# Tuning a minibinder against an Xre/MbcA/ParS-like antitoxin

The target is the antitoxin Xre/MbcA/ParS-like toxin-binding domain-containing protein from Alteromonadales.

Target sequence: MLDEYAVIKAQKILQNWKASSVQIDSILPLGVNETELEERSRLILQIDQALKIMFNNPDNINGFMRMPNHNGTFKGKTPLEVVSSGGLNELIKVLDHLKEGLFIK

Starting binder: MSEEERERSERFLEAVRPILRRALAEPDKERQAGMTEVEILDAWDEAFPEVGDAPPEMKELRMRQLEISERASREPDAAEAHERAAEEFLALVE

A model of the two together, with the target as the first chain:
Amino acid sequence: MLDEYAVIKAQKILQNWKASSVQIDSILPLGVNETELEERSRLILQIDQALKIMFNNPDNINGFMRMPNHNGTFKGKTPLEVVSSGGLNELIKVLDHLKEGLFIK
Amino acid sequence: MSEEERERSERFLEAVRPILRRALAEPDKERQAGMTEVEILDAWDEAFPEVGDAPPEMKELRMRQLEISERASREPDAAEAHERAAEEFLALVE
């Protein structure tokens, strides 16, 4: 059963990151399997909370998402570009990268 | 921690306790785990609506919860792992 609340919340997060409508459709394509759409949505929610734990203000979150990052996970692309270019696997990679940053401390 | 931060933190903890108790009562622990995470994230946003509203102590509490969840995801028996994780989460917030 599709958790529409999680999908709607994920869409709002992407808007807050200033994702374009094309990027949002790529990240959360409504034509995919409902289970995968729910899983993608939950990953977006988890990524967002990781960012809120890391940063003290929304400008730093938005800056992080929109600035090129040369770490091996992002390879010179912006984090928003990385989550937009891949499916489930890229979302997982981004979340894992953020968790590593949180847990090092 | 300021009085406002303490009040917000208490509201988060009060919201999370019943979520975790319900999760422990749910027979399908694996299915419930994803819904529980969304409920906790929503409780966080209600208590700390702006990025700077959450005090360091609550960020640390949330990081500990995330570590417990990460360890549980590595376990071979998903149902048992999710039940143990929920018990550990509840112990952190009681």

Every structure and outcome here comes from computer predictions of the binding interface, and nothing has been measured.

## G34D, D45F, M63Q and E70D

With G34D, D45F, M63Q and E70D, the design scores far below the starting binder, our first template. The binder's Asp45 forms salt bridges with the target's Lys9 and Lys52, which phenylalanine cannot do, and Met63 rests against the target's Ile53 and Leu102, an oily spot less suited to glutamine. Either swap could hurt, but no reliable pose emerges to check.

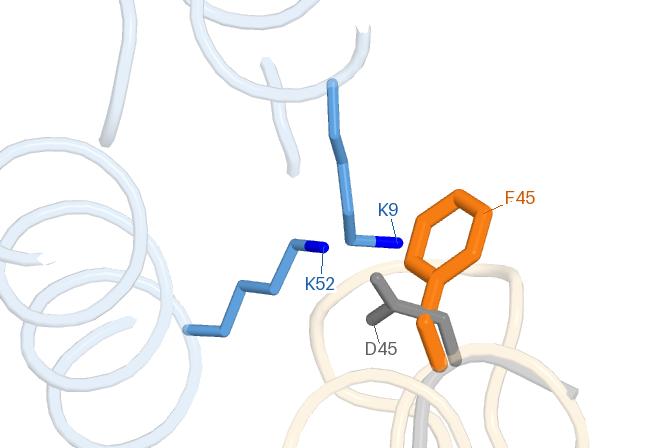
D45F overlaid on the template's pose near Lys9 and Lys52, with the old side chain gray, the new one orange and target residues blue. Only one of the repeated predictions is pictured each time, with dashes for its possible hydrogen bonds; the text goes by what most predictions agree on, which may be fewer bonds.

## L41Q, D42G, V51A and E67N

Combining L41Q, D42G, V51A and E67N brings a large predicted loss. In the template, Asp42 hydrogen-bonds to the target's Tyr5 and pairs with Lys9, while Val51 reaches from a binder loop to the target's Lys52, Asn56, Asn57, Pro58 and Ile61. The complex becomes too uncertain to read, though trimming to glycine and alanine plausibly sacrifices much of this.

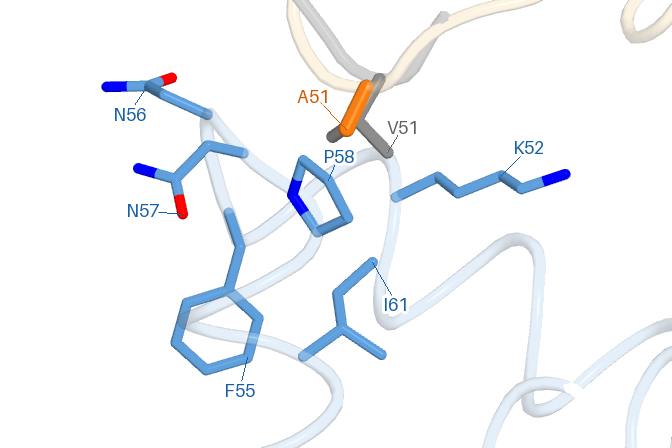
V51A laid onto the template's pose, beside the target's Lys52, Asn56, Pro58 and Ile61.

## E37Q, L41F, K59E and E70N

E37Q, L41F, K59E and E70N are expected to reduce affinity sharply. The template's Lys59 donates hydrogen bonds to the target's Asn56 and the Ile53 backbone, a role glutamate cannot fill. Asparagine also lacks the charge that pairs binder Glu70 with target Lys99. With no trustworthy pose, the cause stays open.

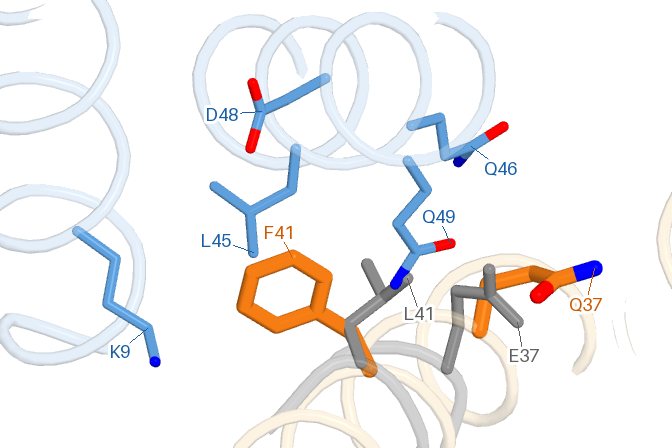
L41F and E37Q with the target's Leu45, Gln46 and Gln49.

## E37Y, D45E, V51P and E70D

A large predicted loss follows E37Y, D45E, V51P and E70D. The binder's new Tyr37 hydrogen-bonds to the target's Gln49 and the Gln46 backbone, and both swapped acids keep their salt bridges. However, the longer Glu45 sits near the target's negative Asp48, and Pro51 holds on to only Asn56 and Ile61. Charge repulsion and thinner loop packing may outweigh the new bonds.

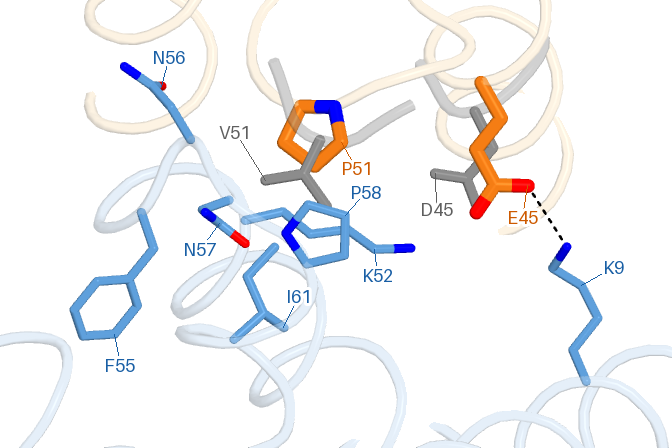
V51P and D45E with the target's Lys9, Lys52, Asn56 and Ile61.

## E37D, L41M, W44R and L66I

The design carrying E37D, L41M, W44R and L66I scores well below the template. Binder Leu41 originally lies against the target's Leu45 and Gln49, and Leu66 against Phe103. Both replacements remain hydrophobic, and the other changed positions hardly reach the target. The old contacts offer no clear explanation, and the new placement is unreliable.

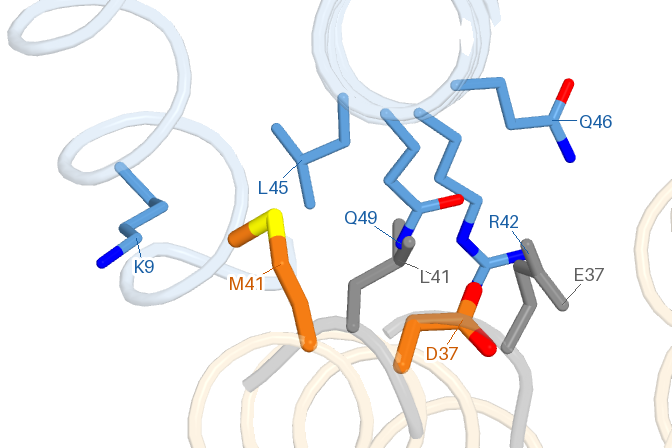
L41M and E37D near the target's Arg42, Leu45, Gln46 and Gln49.

## L41N, D45Y, V51N and R62T

Together, L41N, D45Y, V51N and R62T are expected to reduce affinity considerably. The binder shifts, and its polar Asn41 only grazes the target's Leu45. Tyr45 trades the lysine salt bridges for a hydrogen bond to target Asp48 and packing on Lys52. Asn51 bonds to the target's Phe55 backbone but leaves Pro58 and Ile61. These polar contacts seem a poor exchange for hydrophobic packing and paired charges.

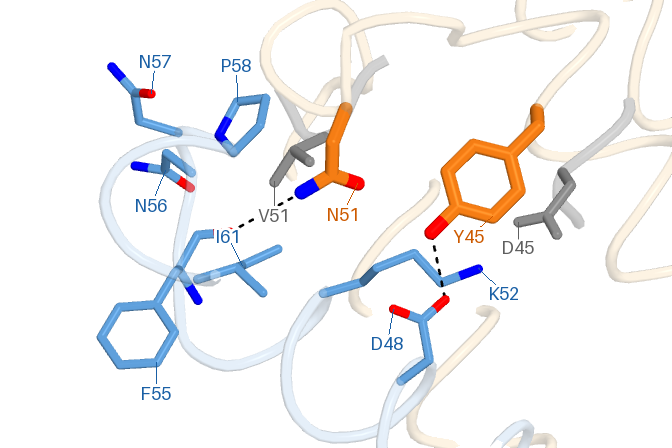
V51N and D45Y with the target's Asp48, Lys52 and Phe55.

## M35V, L41F, R62Q and S69I

This design makes M35V, L41F, R62Q and S69I, and scores above the template. On the binder's second helix, Val35 finds the target's Leu2, which methionine never steadily touched. The broad Phe41 ring covers the target's Gln46 as well as Leu45 and Gln49, and unchanged Glu37 now forms a salt bridge with Arg42 and a hydrogen bond with Gln46.

On the third helix, Gln62 stays against target Ile53 but gives up arginine's hydrogen bond to Gln49, while Ile69 only brushes Gln46. A closer fit along the second helix may explain the gain, though L41F also appeared in an earlier loss and no change is isolated. All four carry forward into the new template.

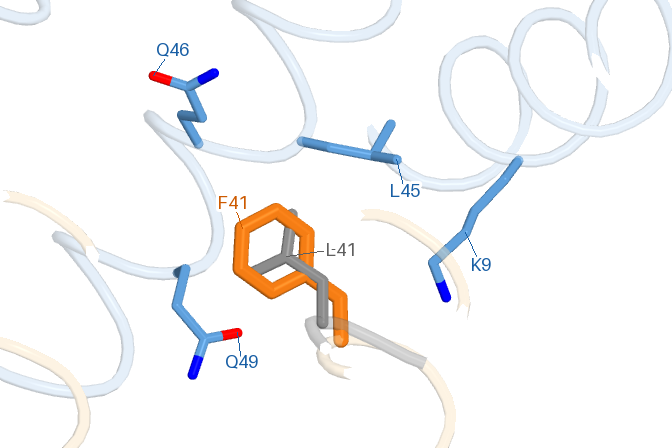
L41F beside the target's Leu45, Gln46 and Gln49.

## V38A, D42L, M63F and E70K

V38A, D42L, M63F and E70K produce a steep predicted loss. Alanine offers less surface than binder Val38 for the target's Tyr5 and Leu45, and leucine cannot make Asp42's polar bonds. Lysine at binder position 70 could favor the target's nearby Asp96, but would face Lys99 with a like charge. These remain inferences, as the model finds no convincing arrangement.

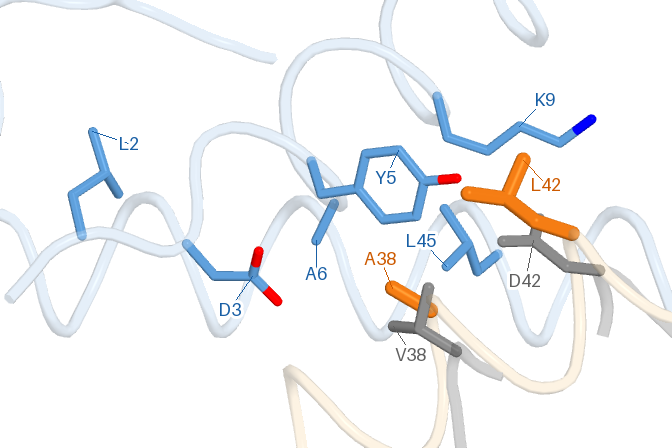
V38A and D42L near the target's Tyr5, Lys9 and Leu45.

## V38P, D42E, V51L and L66I

With V38P, D42E, V51L and L66I, the binder scores far below the template. Pro38 keeps valine's contacts, although proline tends to strain a helix, and Leu51 extends its reach to the target's Lys52 and Phe55. But Glu42 retains only the hydrogen bond to target Tyr5, and neither it nor binder Asp45 pairs with Lys9. Binder Lys59 also loses its hydrogen bonds. Extra packing apparently cannot cover these losses.

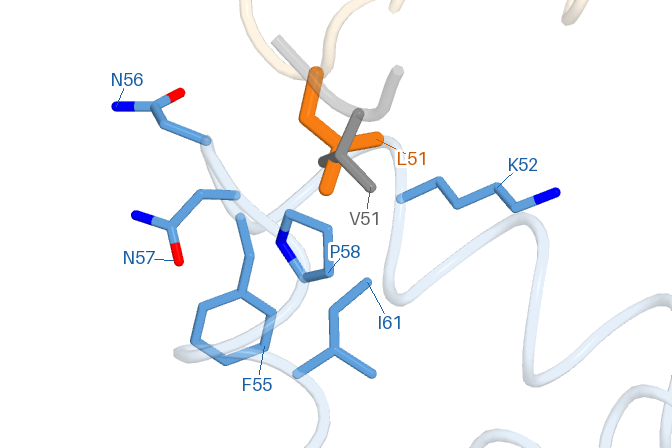
V51L with the target's Lys52, Phe55, Asn56, Pro58 and Ile61.

## V35L, E37M, G52N and L66H

The set V35L, E37M, G52N and L66H is expected to reduce affinity. The binder adopts a different pose altogether: Leu35 moves from the target's Leu2 to Phe103, His66 leaves Gln46 and Ala50 for a site by Lys9 and Asp48, and Asn52 bonds to target Glu38. Methionine cannot preserve Glu37's salt bridge with target Arg42, which may help unseat the earlier arrangement.

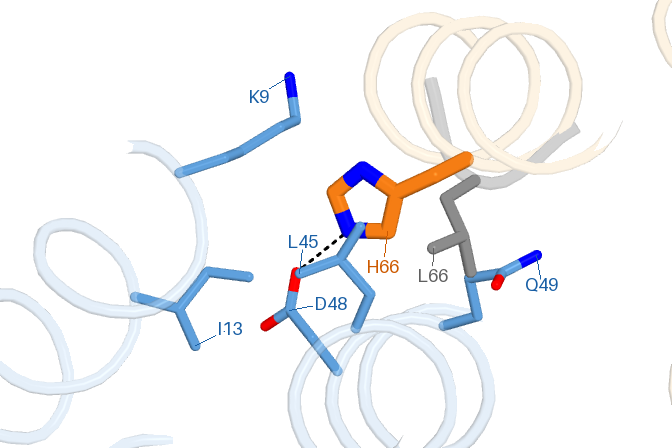
L66H near the target's Lys9, Leu45, Asp48 and Gln49, with the old binder laid onto the new pose.

## E37K, V51L, Q62R and E67S

Introducing E37K, V51L, Q62R and E67S gives a large predicted loss. Lysine puts a positive charge where binder Glu37 meets the target's Arg42, and serine is much shorter than the Glu67 that leans on target Phe103. Repulsion is a reasonable suspect, but there is no dependable pose to confirm it.

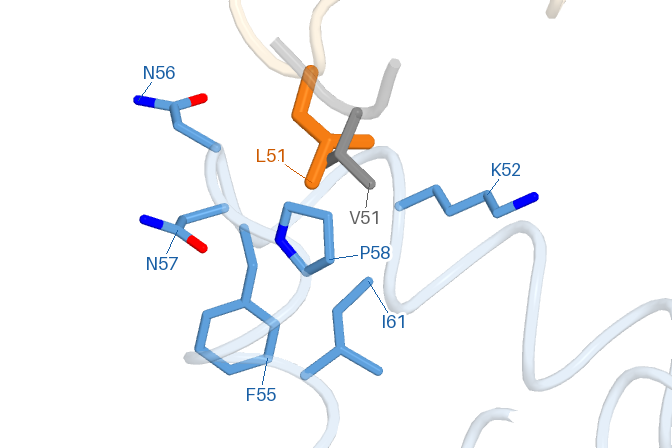
V51L near the target's Asn56, Asn57, Pro58 and Ile61.

## F41Q, D42R, W44G and M63R

F41Q, D42R, W44G and M63R leave the design scoring far below the template, with its docking unresolved. The binder loses the Phe41 and Trp44 rings, both of which lie against the target's Gln49. Arginines also arrive opposite the target's positive Lys9 and hydrophobic Leu102 and Phe103, both likely mismatches.

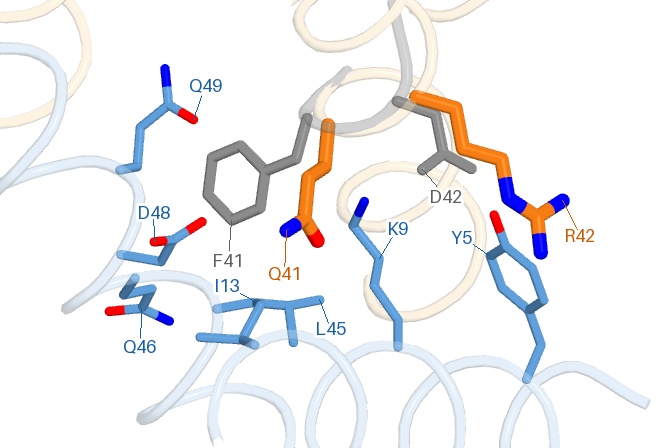
F41Q and D42R overlaid on the template's pose, near the target's Tyr5, Lys9, Leu45 and Gln49.

## G34L, V35E, D42Y and I69D

Affinity is expected to fall steeply with G34L, V35E, D42Y and I69D. Binder Leu34 gains packing on target Arg42, but charged Glu35 lets go of Leu2. Tyr42 still touches the target's Tyr5, without aspartate's hydrogen bond or its salt bridge to Lys9, and binder Val38 loses Tyr5 and Leu45. The second helix seems to loosen its grip.

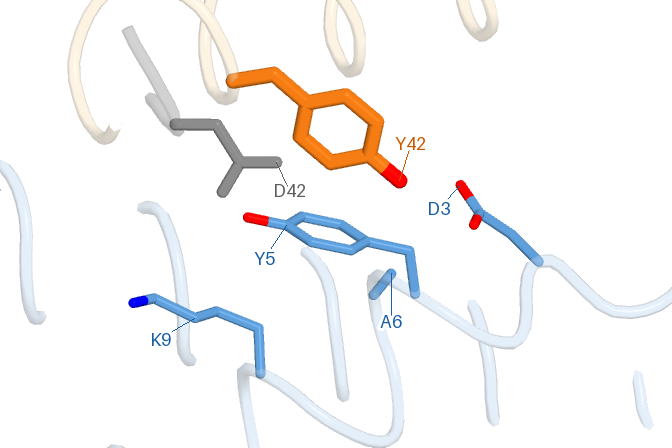
D42Y with the target's Tyr5, Ala6 and Lys9.

## D42P, K59L, L66Q and E70Y

The combination D42P, K59L, L66Q and E70Y is a large predicted loss. It removes the binder side chains that bond to the target's Tyr5, Lys9, Asn56 and Lys99, and puts a proline into the second helix. Glutamine is also a more polar neighbor than leucine for target Ala50. The modelled complex is too doubtful to separate these possibilities.

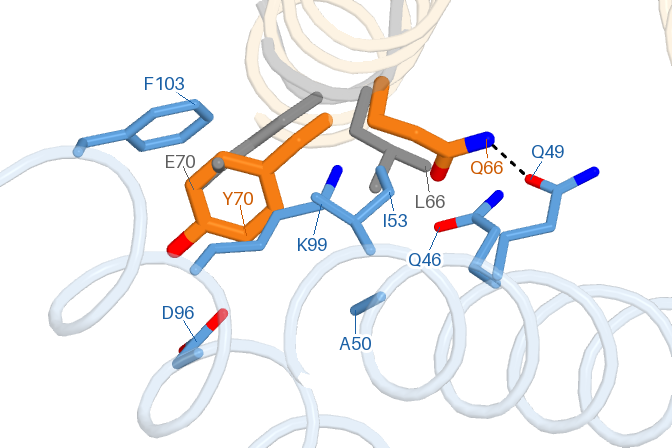
L66Q and E70Y near the target's Gln46, Ala50, Asp96 and Lys99.

## R8A, E14A, M58I and Q65H

R8A, E14A, M58I and Q65H yield a predicted gain. None of these binder positions touches the target consistently, before or after. Elsewhere, binder Leu66 picks up the target's Gln49, while Glu37 stops packing on Gln46 and Lys59 drops a hydrogen bond to the Phe55 backbone. The contacts do not explain the gain. Alanine favors helices, so an effect on the binder's own fold is one possibility. This design becomes the template.

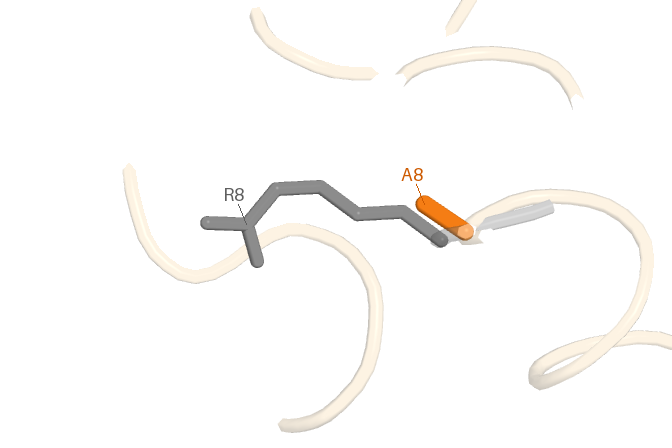
R8A on the binder, with no target residue close enough to draw.

## E37M, V38I, L66E and E67K

With E37M, V38I, L66E and E67K, the design scores far below the template. Binder Ile38 and Lys67 keep their predecessors' contacts. Met37 rests on the target's Arg42 and Gln46 but cannot form glutamate's salt bridge or hydrogen bond, and charged Glu66 loses leucine's packing on Gln46, Gln49 and Ala50. Those two changes are the likelier causes.

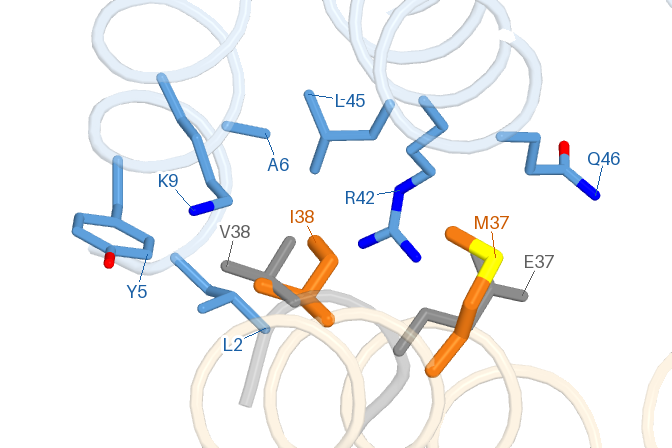
V38I and E37M with the target's Tyr5, Arg42, Leu45 and Gln46.

## What this target wants

The best design combines M35V, L41F, R62Q and S69I with R8A, E14A, M58I and Q65H. It scores far above the starting binder, with a confidently predicted interface.

Final binder: MSEEEREASERFLAAVRPILRRALAEPDKERQAGVTEVEIFDAWDEAFPEVGDAPPEIKELQMRHLEIIERASREPDAAEAHERAAEEFLALVE

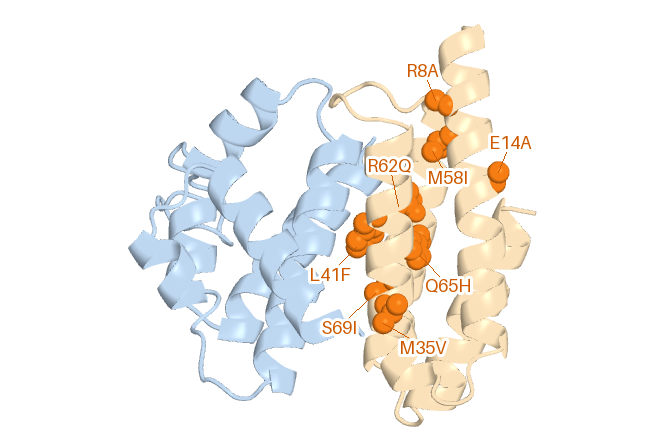
The final complex, with the target pale blue, the binder pale orange and side chains that differ from the start as orange spheres.

Since every design changes several positions, these preferences are inferred from patterns. On the binder's second helix, the predictions favor acids facing the target's positive charges: Glu37 at Arg42, Asp42 at Lys9 and Tyr5, and Asp45 between Lys9 and Lys52. Reach may matter too, since designs that swap one acid for the other here also lose. Among these acids, they favor hydrophobic side chains: Val35 at the target's Leu2, Val38 at Tyr5 and Leu45, and Phe41 across Leu45, Gln46 and Gln49.

In the binder's loop, they favor compact Val51 against the target's Pro58 and Ile61. On the third helix, they favor Lys59 bonding to the target's Asn56, Gln62 at Ile53, hydrophobic Met63 at Ile53, Leu102 and Phe103, and Leu66 at Ala50. The binder's Glu67 and Glu70 complete that face against Phe103 and Lys99.

The predictions argue against neutralizing or reversing the paired charges, putting polar groups at the hydrophobic positions, or placing proline in the second helix. They also give no reason to chase new contacts at the cost of existing salt bridges and packing.